The starting design is a 91-residue minibinder directed at a DUF222 domain-containing protein from Mycolicibacterium.

Target sequence: MTVLHQPGCNTARPDWITGVAAKLALREGRHDSARDMEIMGWCRAAAMQFVDARIRAFVPLLVERIVSDRIRRERDRRR

Starting design: NNNLNSEDELQIELYKEVLQEIANELAAKRGKTVDIEMKVVGDRLIFYFTVFDPKKGTYKKHEAEFGLDEVFTSEEMEEFFEETLFPPPDQ

Predicted complex (target, then binder):
């Protein structure tokens, strides 16, 4: 058994919401600033679901999944 | 501390699901499988990883410890898994 990580070694960015939103906007590929702002708003709203959670280590992964799923449902509905 | 409420347990299961999905993709690219278990002990998150290599019939076990509010993105976790669970073959 190998210890791979120790507490306090995290270098995660304080503005991870912006990074997730930018990734999702780029993946969608609309190149539309109004859409980028909409995706950012969805990411912020999703993140707020976890603001009071005691265990927040992987909230960015959940936010990405939540908003990505919403984008996919919109795309499938418009097909 | 082992006093998890139902809300904490739900969060842990969601995290395990997402992390397991990422790890599965990376392991499959290398012809391997991976199992993730996750526990909260006191103010720490403890992961137990078991990586199985079906070609060799061998298991490798790893343990990692994270703070409850250390924040990671999917890219950071992919890099962590690649560097630790699936190191270059001259290991």
């Amino acid at each position: 058994m190998t210890v791979l990580h120790q507490p306090g070694c995290n270098t995660a960015r304080p503005d991870w919401i912006t990074g997730v939103a930018a990734k999702l906007a780029l993946r969608e590929g609309r190149h539309d600033s109004a859409r980028d702002m909409e995706i950012m708003g969805w990411c912020r709203a999703a993140a707020m679901q976890f603001v009071d959670a005691r265990i927040r280590a992987f909230v960015p992964l959940l936010v990405e999944r939540i908003v990505s799923d919403r984008i996919r449902r919109e795309r499938d509905r418009r097909r | 501390n082992n006093n998890l409420n139902s809300e904490d347990e739900l969060q842990i299961e969601l995290y395990k699901e997402v992390l397991q999905e990422i790890a599965n993709e990376l392991a499959a690219k290398r012809g391997k499988t991976v199992d993730i278990e996750m526990k909260v002990v006191g103010d720490r998150l403890i992961f137990y990883f078991t990586v199985f290599d079906p070609k060799k019939g061998t298991y490798k076990k790893h343990e990692a410890e994270f703070g409850l509010d250390e924040v990671f993105t999917s890219e950071e976790m992919e890099e962590f898994f690649e560097e630790t669970l699936f190191p270059p073959p001259d290991q």

The binder lays its first helix along target residues R54 to R65, with salt bridges at both ends and hydrophobic contacts between. Its second strand and second helix help enclose target F58, and its loop around positions 68 to 72 hydrogen-bonds to the target backbone. Its third strand runs beside the target's N-terminus.

All structures and binding effects here are computed predictions, not experimental findings. Each mutant is built on, and compared with, the working design, meaning the best so far. Mutations always refer to the binder.

## E70V

The binder's loop residue E70 hydrogen-bonds to target H5 and the backbone of G8. What happens when valine replaces it?

The calculation disfavors the mutant. V70 only grazes target Q6 and A57, and its nonpolar side chain cannot form those hydrogen bonds, which may explain the loss.

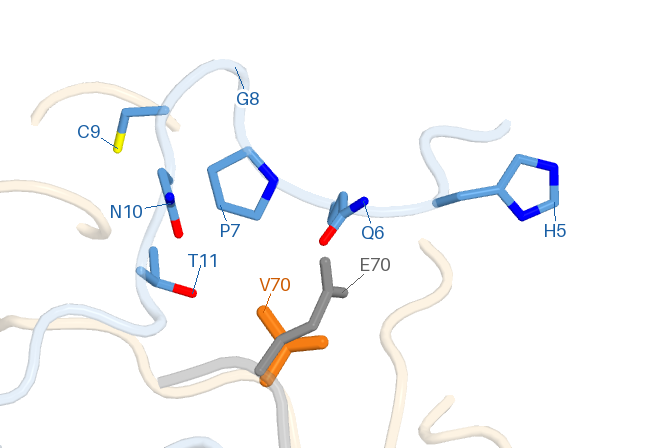
E70V near target H5, Q6 and G8, with the old side chain gray, the new one orange and target residues blue. These views use one predicted model apiece and draw its polar contacts as dashes; only those that persist from model to model count as bonds in the text.

## M77Y

M77, in the binder's second helix, rests against target F58. How does tyrosine fare here?

It is far inferior by the score. No reliable binding arrangement is predicted, so new contacts cannot be read. A rigid ring may not fit where flexible methionine does.

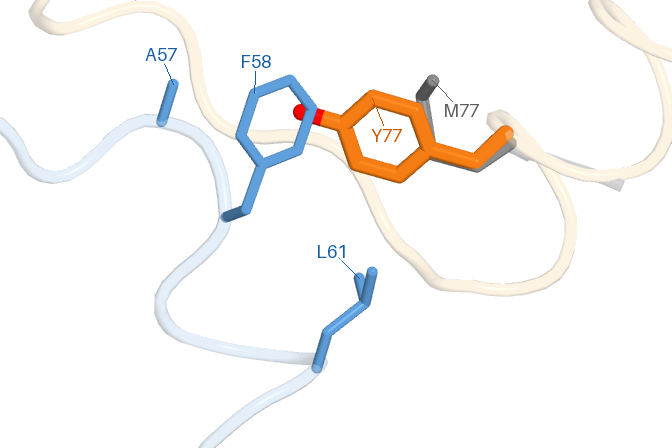
M77Y, laid onto the earlier design's pose, beside target A57, F58 and L61.

## F72Q

The binder's F72, in the loop, touches target N10 and F58 and forms a backbone hydrogen bond with A57. What does glutamine do?

F72Q is favored by the calculation and becomes the working design. Q72 keeps the backbone bond and F58 contact but leaves N10. Binder V18 replaces L14 against target L62, and binder M38 reaches F58. A slimmer side chain may let the surfaces settle differently.

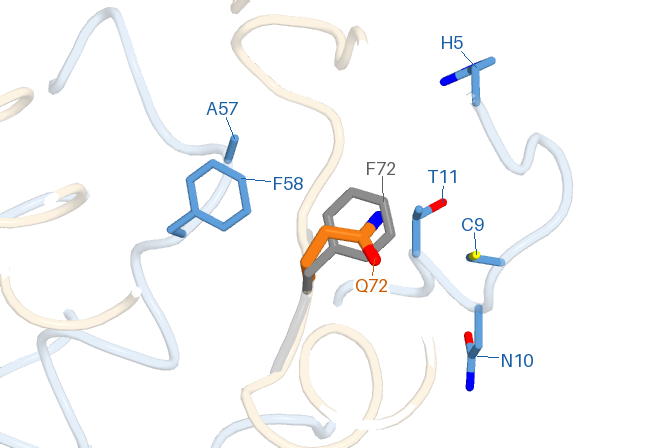
F72Q with target N10, A57 and F58.

## T73L

The binder's neighboring T73 only brushes target W16, P60 and L61. How does the larger leucine compare?

The mutant is inferior by the score. L73 meets target P60 and binder E63 reaches target T2, but binder I22 loses target L61 and binder M38 loses F58. The added bulk may push other contacts apart.

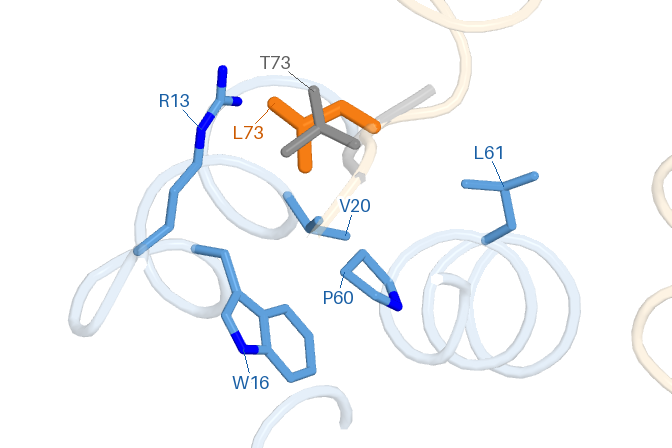
T73L with target W16, P60 and L61.

## L68I

In the same binder loop, L68 lies against target I55 and bonds backbone to backbone with R56 and A57. Does moving its branch point matter?

The calculation favors isoleucine, and L68I joins the working design. I68 keeps the same partners, while binder L14 regains target L62 and binder M38 leaves F58. The contacts give no clear explanation, though branching nearer the backbone could steady the loop.

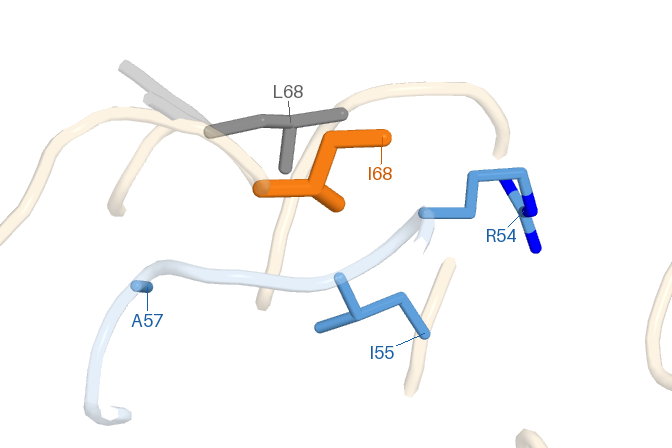
L68I with target R54, I55 and A57.

## E17R

E17, on the binder's first helix, lies against target R65 and forms a salt bridge with it. What follows from reversing the charge?

The score is essentially unchanged, and E17 stays. R17 has no lasting target contact, while binder V71 and E75 touch target W16 and K23, respectively. The bridge seems dispensable, perhaps because binder E21 also pairs with R65.

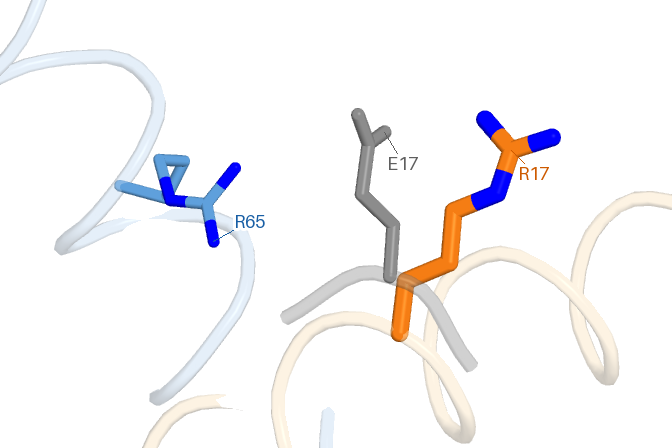
E17R beside target R65.

## M38Q

M38, on the binder's first strand, now only skims target F58. What is the effect of glutamine, similar in size but polar?

M38Q is disfavored by the calculation. Q38 makes no consistent contact with the target. So small a contact change explains little, but an amide may sit poorly among the hydrophobic groups near F58.

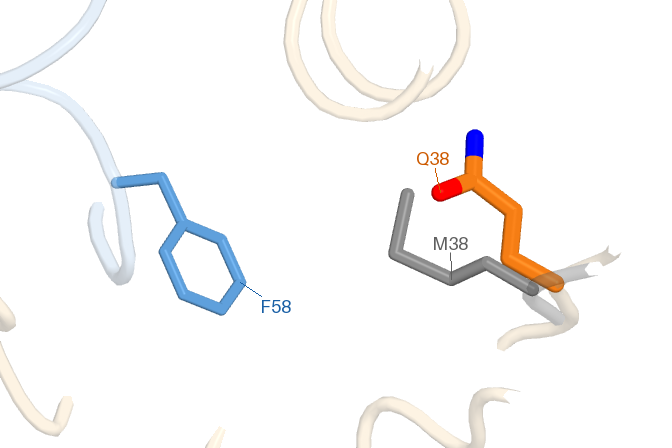
M38Q near target F58.

## F47Y

F47, on the binder's second strand, presses against target F58. What does adding a hydroxyl do?

The calculation strongly disfavors it. Y47 loses F58, binder D8 loses target R54 and I55, and binder Y15 loses its hydrogen bond to I55. New contacts from binder Y15 and V71 to target L61 and W16 do not compensate. The hydroxyl probably lacks room or a polar partner, shifting the interface.

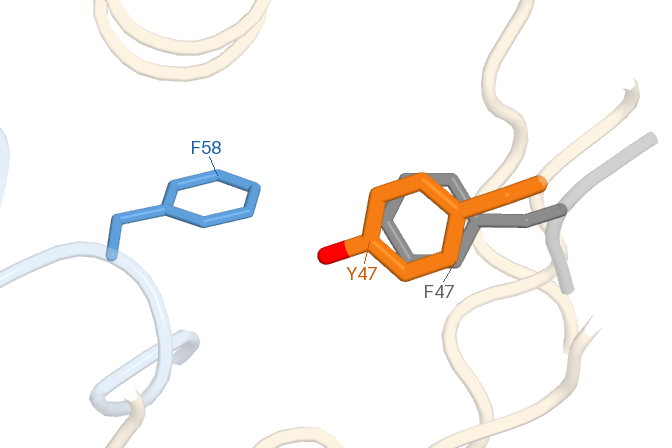
F47Y beside target F58.

## V71E

The binder's loop residue V71 sits against target P60. How does a charged side chain fare here?

The calculation is indifferent, and valine stays. E71 hydrogen-bonds to target W16 and touches W16, R56 and P60, while binder E75 meets target K23. The cost of partly burying a charge may cancel these gains.

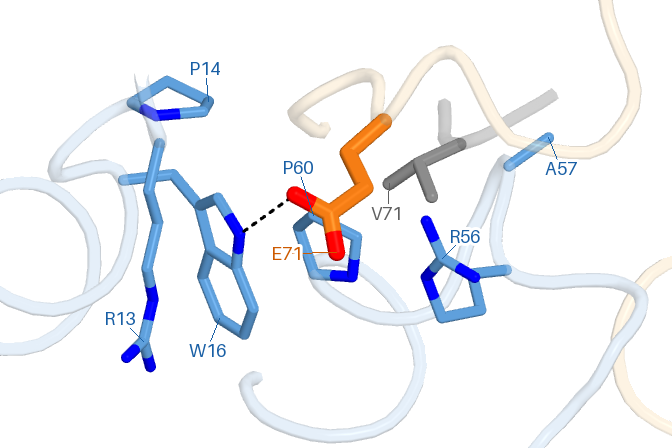
V71E with target W16, R56 and P60.

## L14F

L14, on the binder's first helix, contacts target L62. What comes of putting an aromatic ring there?

By the score, the mutant is far inferior. F14 touches target L62 and R65, and binder E75 meets target K23, so the contacts do not explain the drop. The ring may be too bulky to sit comfortably between the helices.

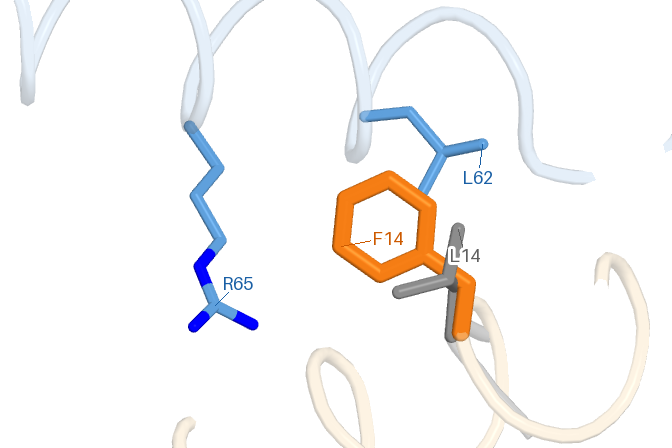
L14F with target L62 and R65.

## Q11L

One turn earlier on the binder, Q11 makes only glancing contact with target F50, A53 and I55. How does leucine compare?

It is superior by the score, so Q11L is carried forward. L11 nestles against target F50, and a nonpolar side chain plausibly suits this hydrophobic patch better than an amide. Binder V71 also gains target W16, and binder E75 touches target K23 while nearing the like-charged E64.

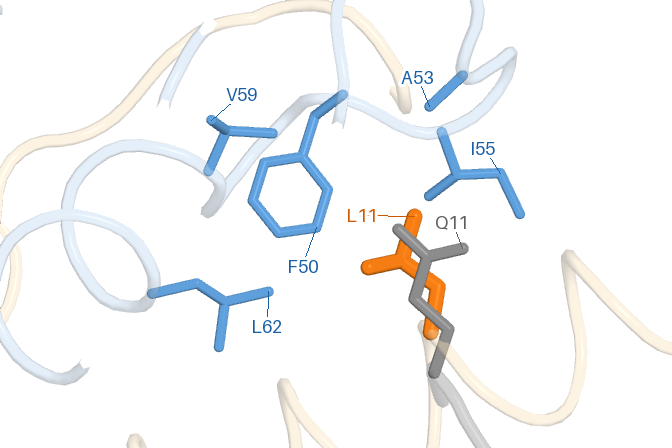
Q11L with target F50, A53 and I55.

## F80D

F80, in the binder's second helix, initially touched target H5 but now has no stable target contact. What happens with aspartate?

F80D is heavily disfavored by the calculation. D80 makes no stable contact either. Binder L11 and M77 gain target I55 and L61, while binder V18 and E75 lose target L62 and K23. The likely damage is internal, since a small charged residue could disrupt the binder's hydrophobic core and helix.

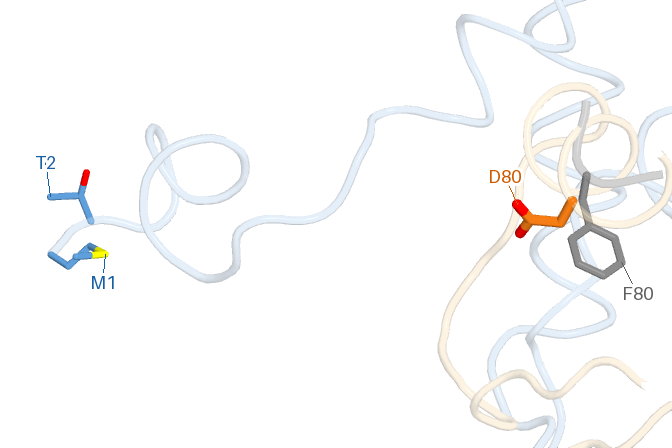
F80D with target M1 and T2.

## E65I

E65, on the binder's third strand, began with a backbone hydrogen bond to target H5 but no longer holds it. Does isoleucine change anything?

The score is about level, and E65 is kept. I65 also has no persistent target contact, which probably explains the tolerance.

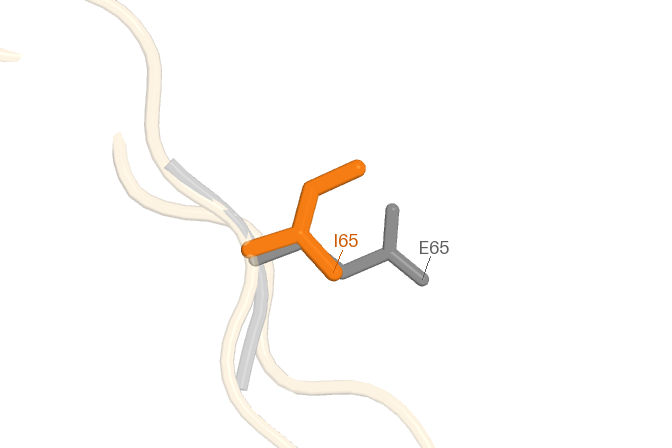
E65I, with no target residue close enough to be drawn.

## V71P

The binder's V71 now touches both target W16 and P60. What does proline, which constrains the backbone, do here?

The calculation shows no real preference, so valine remains. P71 keeps both partners, although binder E17 and S74 lie less closely against target R65 and L61. Since glutamate is also tolerated, this position appears permissive.

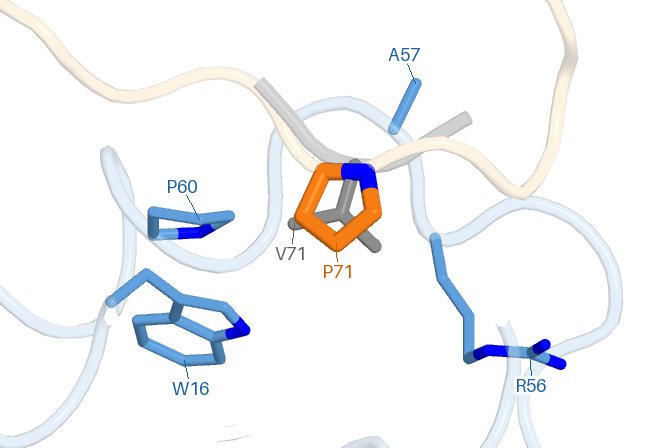
V71P with target W16 and P60.

## Y15A

Y15, on the binder's first helix, touches target I55, F58, V59 and L62 and hydrogen-bonds to the I55 backbone. What if it is trimmed to alanine?

The mutant is inferior by the score. A15 retains only F58. Binder L11 picks up target I55 and L62, but binder L14 and V18 lose L62, and binder E17 loosens against target R65. Alanine presumably leaves a gap that its neighbors cannot fill.

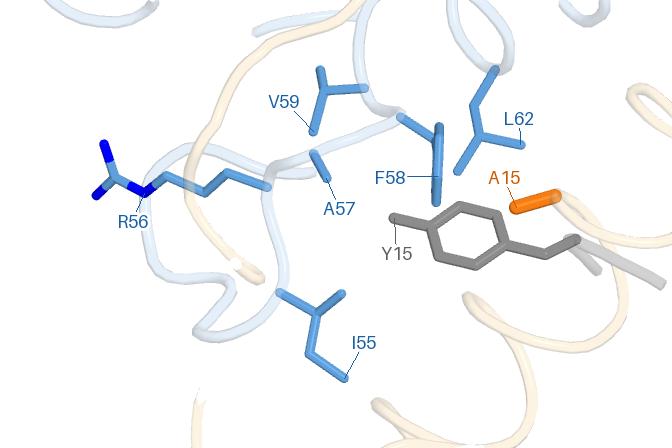
Y15A with target I55, F58, V59 and L62.

## K61E

K61, on the binder's third strand, has no regular partner on the target. Does its charge matter?

The two designs are roughly tied by the score, and lysine stays. E61 just grazes target M1, so the position is probably too peripheral for charge to count.

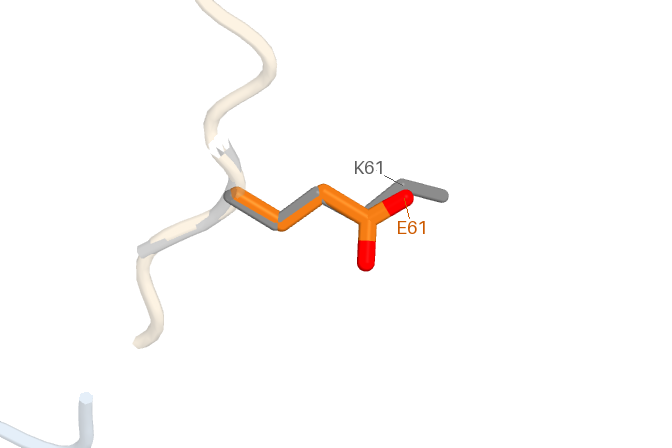
K61E, with the old binder laid onto the new pose and no target residue close enough to be drawn.

## E70D

The binder's E70 has by now lost its initial hydrogen bonds and only brushes target A57. What does shortening it to aspartate do?

The calculation finds little difference, and E70 remains. D70 brushes A57 in the same way. Unlike the earlier valine, it preserves the charge and has no target hydrogen bonds to forfeit, and either fact could explain the contrast.

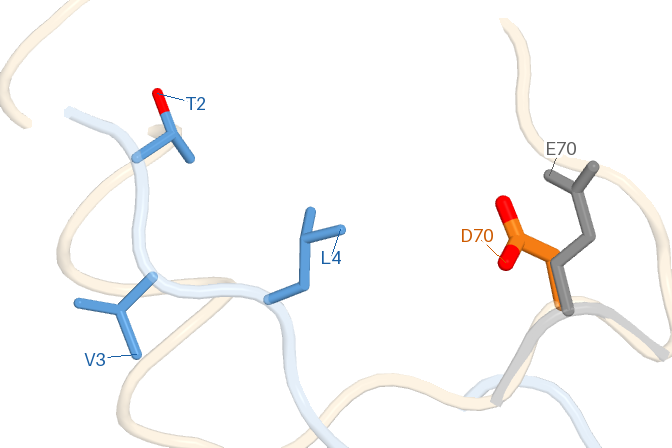
E70D with target T2, V3 and L4.

## The resulting design

The best design overall is Q11L+L68I+F72Q. It is far superior to the start by the score, and its interface is predicted with confidence.

Final sequence: NNNLNSEDELLIELYKEVLQEIANELAAKRGKTVDIEMKVVGDRLIFYFTVFDPKKGTYKKHEAEFGIDEVQTSEEMEEFFEETLFPPPDQ

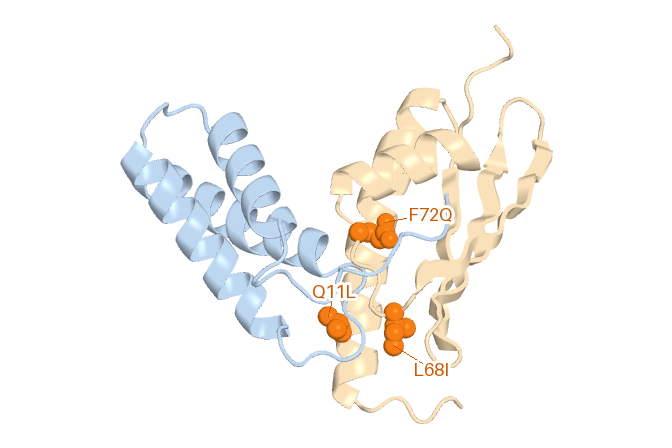
The final complex, with the target pale blue, the binder pale orange and the side chains that differ from the start as orange spheres.

## What the target wants

The predictions favor a closely fitted hydrophobic surface around target I55, F58, L61 and L62. Binder I12, L14, Y15, V18, L19, I22, L45, F47 and M77 supply it, and leucine at 11 extends it to target F50. Among these, position 15 prefers tyrosine, with its ring and hydrogen bond, to alanine.

In the binder's loop, the calculation favors isoleucine at 68 and glutamine at 72, both keeping backbone hydrogen bonds to the target's R56–A57 segment. Polar contacts line the rim: binder D8 with target R54, binder E17 and E21 with target R65, and binder S74 and E75 with target K23. Only E17 is tested among these, and its charge can be reversed with little predicted effect. Binder positions 61, 65 and 71 also tolerate the mutations tried, and 70 accepts either acidic residue.

The predictions argue most strongly against enlarging binder L14, F47 or M77 with the aromatic residues tried, and against aspartate in place of F80. They also disfavor leucine at 73, glutamine at 38 and, in the starting design, valine at 70. Overall, they favor hydrophobic side chains sized to the available space over added bulk.